# Reading a minibinder interface on Arp2/3 subunit 5

The target, actin-related protein 2/3 complex subunit 5: MLRAFHAALRNSPVNTKNQAVKERAQGVVLKVLTNFKSSEIEQAVQSLDRNGIDLLMKYIYKGFEKPTENSSAVLLQWHEKALAVGGLGSIIRVLTARKTV

The starting 72-residue minibinder: SNSFYRLLFSLSTLYKYEQKGISIDDVLRAELDDEEEIKDFKKDFKKFKKIIGKKNPEARAFLRERGVTIPN

The predicted pose of the binder on its target:
């Protein structure tokens, strides 16, 4: 799970305007997040650096825009753990970032 | 852009912590050094609090559907 998680974040298409590529990447990330057990989320979040936390938060917020069946509950768990590590500053950084997912 | 819902969730989280006594000014100044950008963010945040605090059923329903607790 951690290998797929890091790979999905590492390959994020933040430098393109191609919406189809971005949506495919979003789908991959969401699938990875939903495959984690709740007990594993904290370790996964703690394995990220600041850039990784900011990227994860971007995907979490994008996921709230187009919820799928039960995705909101999973995203809330990930948001809680990501916020605990990144702090409220991570919210500011996501809202003011020029590069989007 | 779908930024409205991202903004709604993000700002509701900040509002929750402001109600717990966290200074949003301090949070902003830790991340931003441009006074106009800080001023613009505070203006948007004030507008958000007005919308979510007062009888906007669409915004409140959106937050409830995603499990976010709405203050007052």
């Amino acid at each position: 799970m951690l290998r797929a998680f890091h790979a999905a974040l590492r390959n994020s298409p933040v430098n393109t305007k191609n919406q189809a590529v971005k949506e495919r990447a979003q789908g991959v990330v969401l699938k990875v997040l939903t495959n984690f057990k709740s007990s594993e989320i904290e370790q996964a979040v703690q394995s990220l650096d600041r850039n990784g936390i900011d990227l994860l938060m971007k995907y979490i917020y994008k996921g709230f825009e187009k919820p799928t069946e039960n995705s909101s509950a999973v995203l809330l768990q990930w948001h809680e753990k990501a916020l605990a590590v990144g702090g409220l500053g991570s919210i500011i950084r996501v809202l003011t970032a020029r590069k989007t997912v | 852009s779908n930024s409205f819902y991202r903004l709604l969730f993000s700002l509701s989280t900040l509002y929750k912590y402001e109600q717990k006594g966290i200074s949003i000014d301090d949070v902003l100044r830790a991340e931003l050094d441009d006074e106009e950008e800080i001023k613009d963010f505070k203006k948007d945040f004030k507008k958000f609090k007005k919308i979510i605090g007062k009888k906007n059923p669409e915004a409140r329903a959106f937050l409830r559907e995603r499990g976010v607790t709405i203050p007052n």

The target site is mostly helical. Its Y61, F64, L76, L83, L88, I91, I92 and L95 offer a hydrophobic surface, while E65 and R93 carry charges. Every structure and binding effect described here is computed, not measured.

## Y to K at position 5, Y to I at position 17

Binder Y5 grazes target E65, and binder Y17 rests against target L83 and L88. Can lysine and isoleucine replace these rings?

The variant ranks far worse, with no reliable pose. Isoleucine may lack tyrosine's reach, though either change could be responsible.

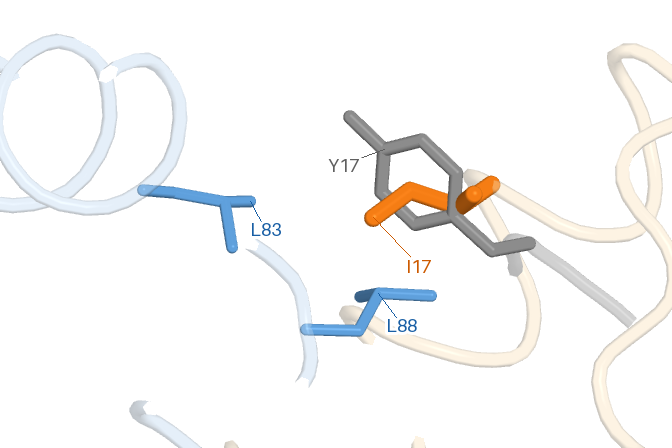
Y to I at position 17 beside target L83 and L88, with the old side chain gray, the new one orange and target residues blue. Dashes in these pictures mark polar contacts in a single prediction; the text goes by what most predictions agree on, which may be fewer bonds.

## F to L at position 9, Y to R at 17, V to T at 27, R to H at 66

Binder F9 contacts target Y61, F64, L76 and H79; binder Y17 and V27 share target L88; binder R66 hydrogen-bonds to the backbone of target F64. What happens when these change together?

Predicted affinity is far lower, and no dependable pose emerges. Thinner, more polar packing is a plausible cause.

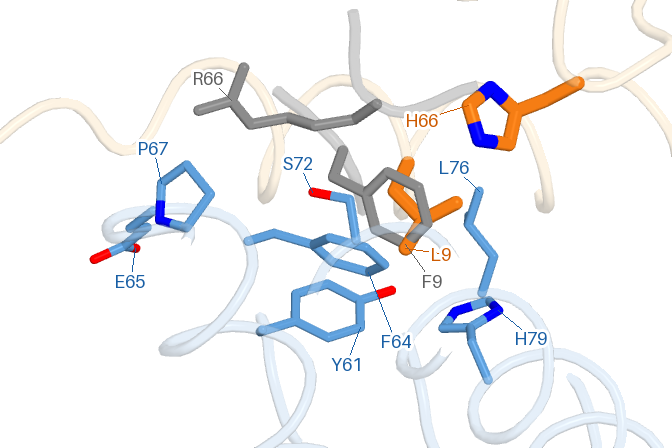
F to L at position 9 and R to H at 66, with target residues including Y61, F64, P67 and L76.

## S to V at position 10, R to Q at position 66

Binder S10 touches target Y61 and L95, while binder R66 meets target F64 and P67. Would greasier valine and neutral glutamine suit them?

The variant falls far behind in the prediction, its placement uncertain. Valine may crowd the interface, or glutamine may miss the backbone hydrogen bond.

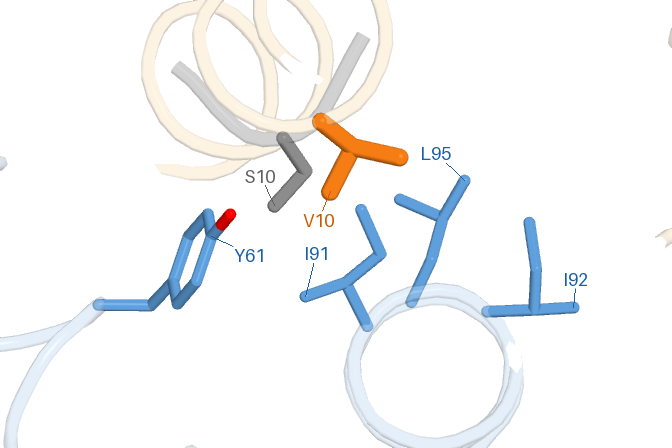
S to V at position 10 near target Y61, I91, I92 and L95.

## Y to F at position 17, L to V at 28 and 32, F to Y at 62

Binder Y17 contacts target L83 and L88, binder L28 and L32 flank target I92, and binder F62 skims target F64. How do conservative changes fare?

They rank far worse, leaving no convincing pose. The shorter valines might leave target I92 poorly covered.

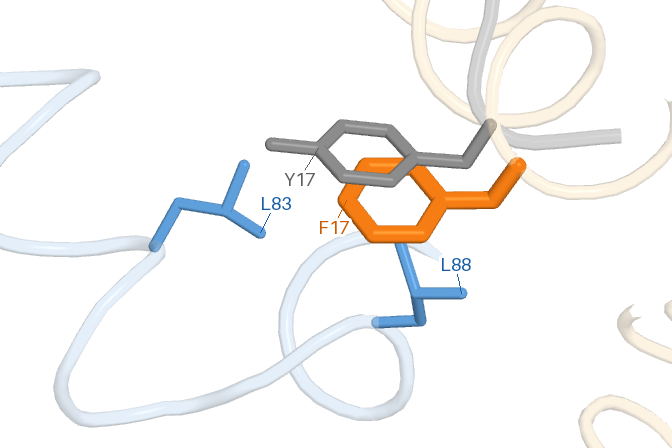
Y to F at position 17 beside target L83 and L88.

## L to K at position 7

Binder L7 only brushes target L95. What does a charged side chain do beside a leucine?

This is expected to be a far stronger binder and becomes the best design so far. Binder K7 packs against target L95, as binder L11 now does, and binder L14 gains target I92. Lysine's carbon chain probably supplies the packing while its charged tip stays in water.

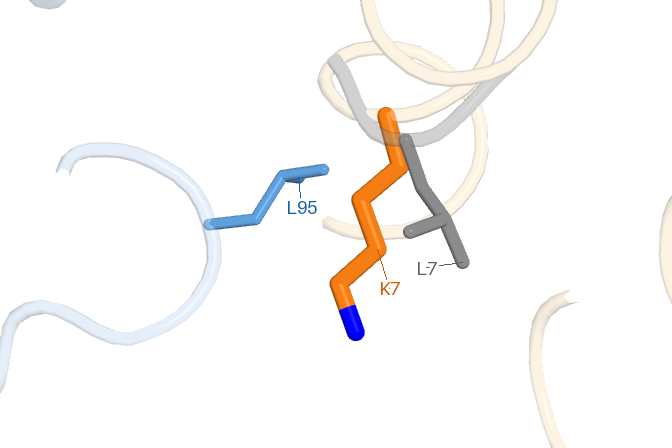
L to K at position 7 beside target L95.

## F to L at position 41

Binder F41 spans target I92, L95 and T96. Is leucine enough?

Predicted affinity is far lower. Binder L41 keeps only target L95, and binder L11 loses its packing there. The broad ring appears to cover a patch that leucine cannot.

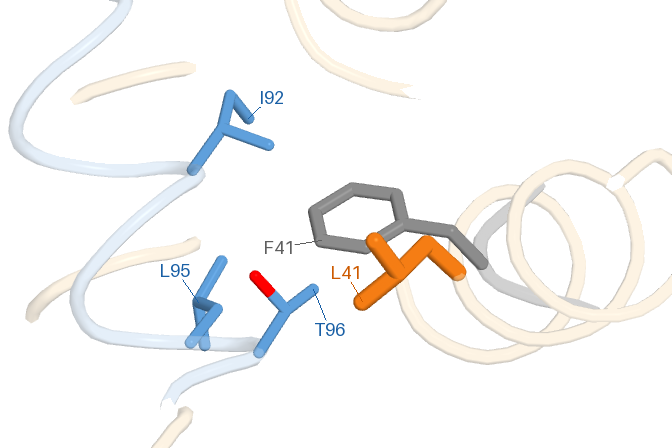
F to L at position 41 with target I92, L95 and T96.

## Y to S at position 17, F to E at position 62

Binder Y17 leans on target L88, and binder F62 lightly touches target F64 and E65. Can polar residues take over?

The variant ranks far worse, without a trustworthy pose. Serine likely gives up packing, and glutamate may repel target E65.

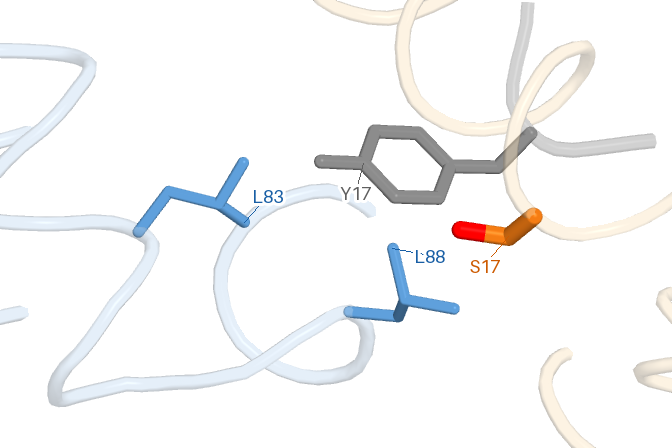
Y to S at position 17 near target L83 and L88.

## S to I at position 10, L to Y at position 32

Binder S10 meets target Y61 and L95, and binder L32 meets target I92 and T96. What does extra bulk bring?

A far weaker binder is expected. Both replacements keep those contacts and binder I10 adds target I91, but binder F9 loses target L76. The bulk may prop the first helix out of place.

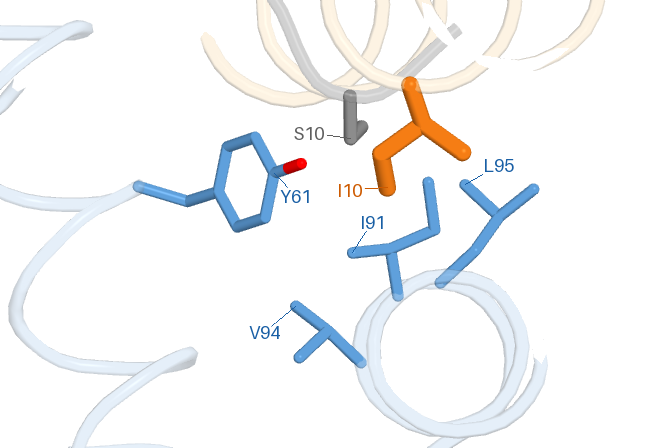
S to I at position 10 among target Y61, I91, V94 and L95.

## R to W at position 6

Binder R6 forms a salt bridge with target E65 and touches target Y61 and the like-charged K62. Is a large neutral ring a good trade?

It comes out far behind in the prediction. Binder W6 still touches target E65, but the salt bridge disappears and packing thins elsewhere. The charge pair seems to outweigh any repulsion.

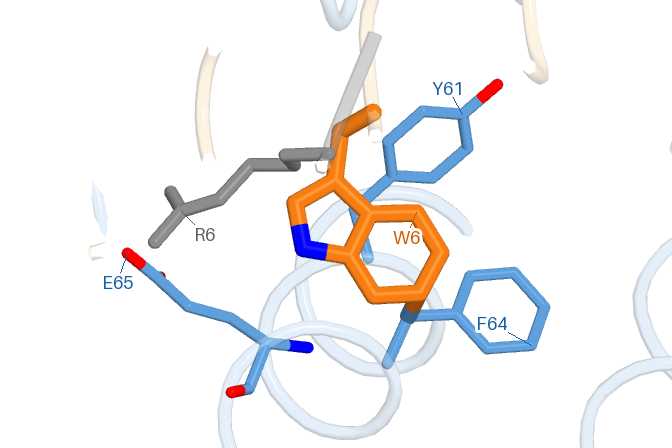
R to W at position 6 near target Y61, F64 and E65, with the old binder laid onto the new pose.

## S to G at position 10, N to D at position 56

Binder S10 sits against target Y61 and L95, while binder N56 makes no lasting contact. What follows from removing the serine side chain?

The variant ranks better and is now the best design so far. Binder G10 just grazes target Y61, I91 and L95, and binder D56 stays off the interface. Glycine may let the helix settle more comfortably, though the aspartate could contribute.

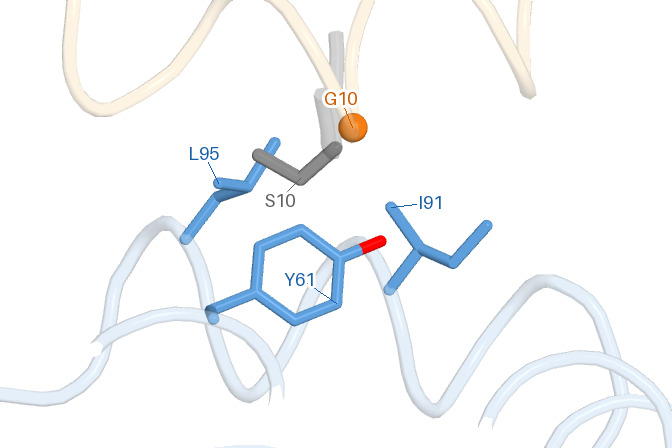
S to G at position 10 near target Y61, I91 and L95.

## Y to F at position 17, F to L at position 62

Binder Y17 contacts target L83 and L88, and binder F62 brushes target F64. Do the hydroxyl and the second ring matter?

Predicted affinity is lower. Binder F17 keeps both partners, while binder L62 loses its light touch. These small differences do not clearly explain the drop.

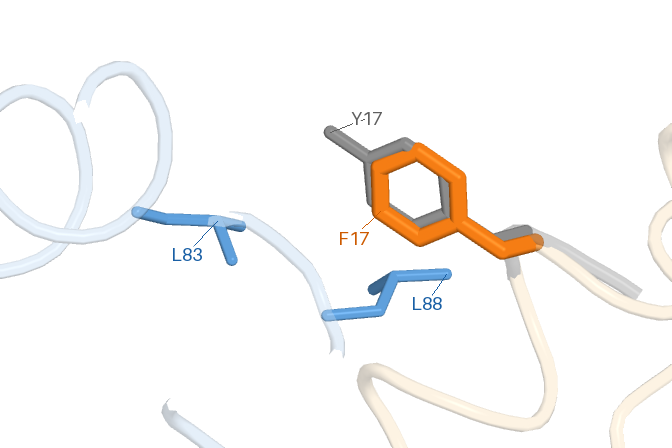
Y to F at position 17 with target L83 and L88.

## S to T at position 1, V to R at position 27

Binder S1 skims target E65, and binder V27 nestles against target L88 and I92. How do threonine and arginine compare?

The variant ranks worse. Binder T1 makes no regular contact, binder R27 hardly reaches valine's partners, and binder F41 loses target I92. This patch probably prefers a compact, nonpolar residue.

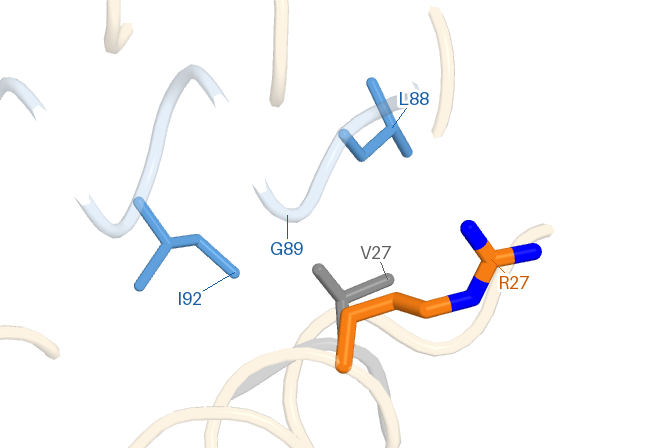
V to R at position 27 near target L88, G89 and I92.

## R to H at position 6, F to G at position 41

Binder R6 pairs with target E65, and binder F41 covers target I92, L95 and T96. Can smaller residues serve?

A weaker binder is expected. Binder H6 touches target E65 without a salt bridge, and binder G41 merely grazes target T96. Both losses probably count, although the contacts do not explain why the drop is milder than with leucine at 41.

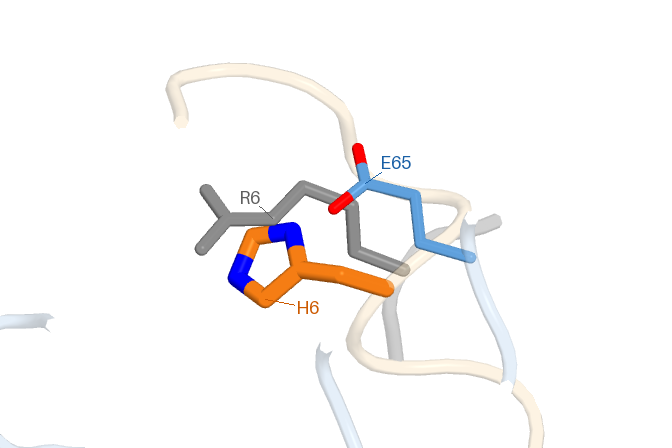
R to H at position 6 beside target E65.

## K to L at position 7, F to Y at 9, G to D at 10, Y to F at 15

Binder K7 and G10 adjoin target L95, binder F9 sits among target Y61, F64, L76 and H79, and binder Y15 has no regular partner. How does the reworked helix fare?

It ranks far worse and cannot be placed reliably. Undoing the lysine, adding a hydroxyl and burying a charge could each hurt.

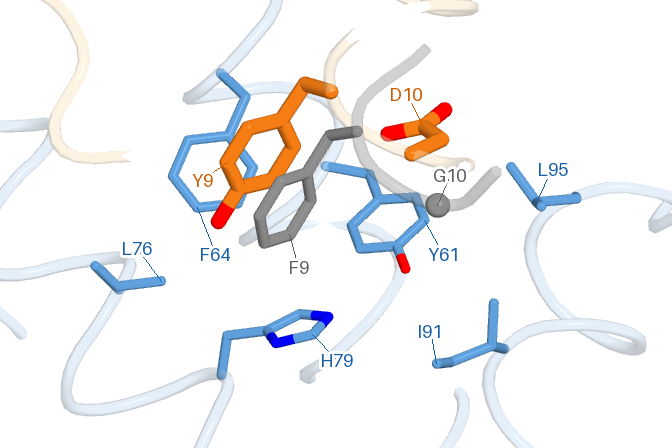
F to Y at position 9 and G to D at 10, with target residues including Y61, F64, L76 and L95.

## T to V at position 13, L to I at 28, D to G at 33, G to A at 53

Binder T13 touches target I91, and binder L28 touches target I92; binder D33 and G53 make no lasting contact. What does this mix achieve?

It comes out ahead in the prediction and becomes the best design so far. Binder V13 adds target H79, binder I28 eases off target I92, and binder L11 regains target L95. Trading threonine's hydroxyl for a methyl may suit the nonpolar surroundings, but no single change can be credited.

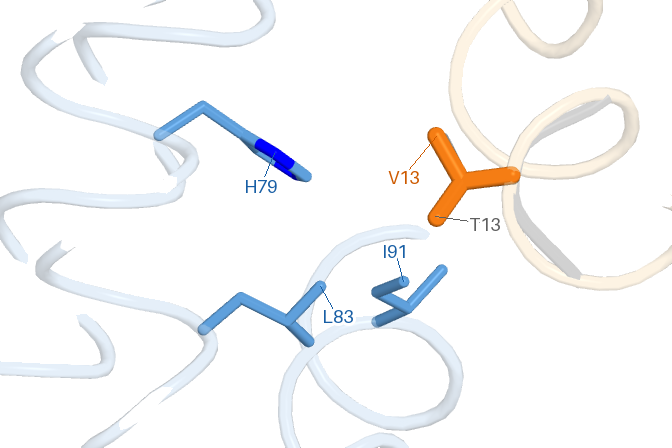
T to V at position 13 with target H79, L83 and I91.

## Q to R at position 19, A to S at 30, K to R at 50, I to L at 51

None of these binder residues consistently touches the target. Can they still have an effect?

Predicted affinity is about the same, so the changes are not kept. The replacements also stay off the interface, which likely explains the tie.

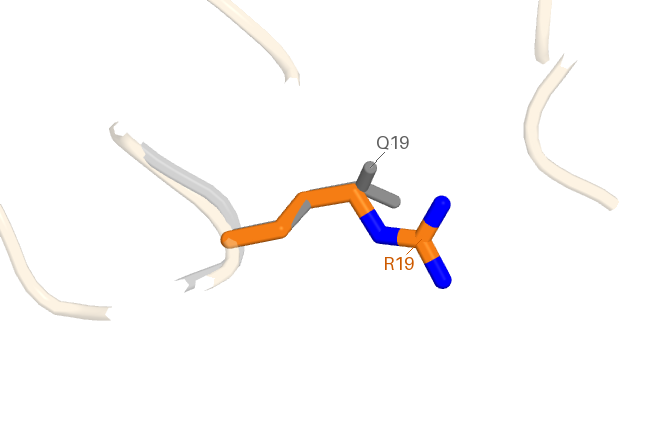
Q to R at position 19, with no target residue close enough to draw.

## L to A at position 11, I to M at 24, V to A at 27, E to K at 31

Binder L11 contacts target L95, binder I24 brushes target L88, binder V27 meets target L88 and I92, and binder E31 forms a salt bridge with target R93. What comes of reshaping these and reversing the charge?

The variant ranks far worse, with no credible pose. Lysine may repel target R93, and the alanines probably leave gaps.

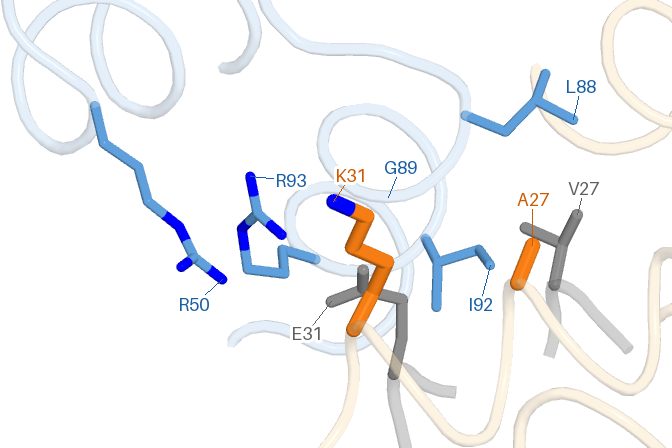
E to K at position 31 and V to A at 27, with target R50, L88, G89, I92 and R93.

## What this target wants from a binder

The best design overall ranks far better than the start, with a confidently predicted interface. It carries K7, G10, V13, I28, G33, A53 and D56.

Its sequence: SNSFYRKLFGLSVLYKYEQKGISIDDVIRAELGDEEEIKDFKKDFKKFKKIIAKKDPEARAFLRERGVTIPN

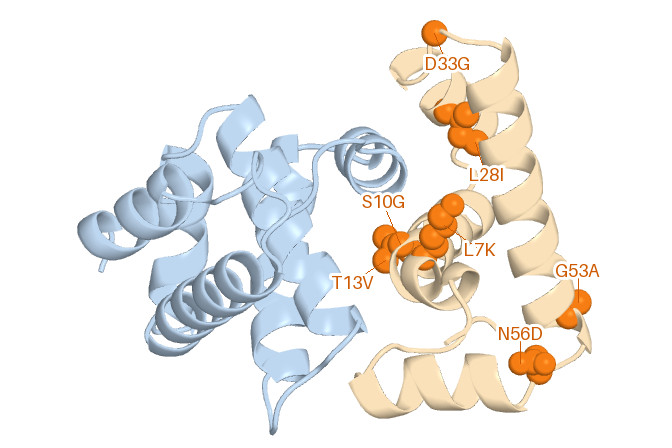
The final complex, with the target pale blue, the binder pale orange and side chains that differ from the start as orange spheres.

The predictions favor a hydrophobic center with charged partners at its edges. Binder F9 sits by target Y61 and F64, Y17 by target L83 and L88, and F41 across target I92, L95 and T96. Nonpolar binder L11, V13, L14, V27 and L32 fill in between. Binder R6 pairs with target E65, E31 pairs with target R93, K7 lies along target L95, and R66 hydrogen-bonds to the target backbone.

The single changes give the clearest support, for binder R6, K7 and F41. The combined changes suggest keeping position 10 tiny and retaining tyrosine at 17. The predictions also discourage shrinking the aromatic anchors, putting charges on the hydrophobic patch at 10 or 27, and breaking the salt bridges to target E65 and R93.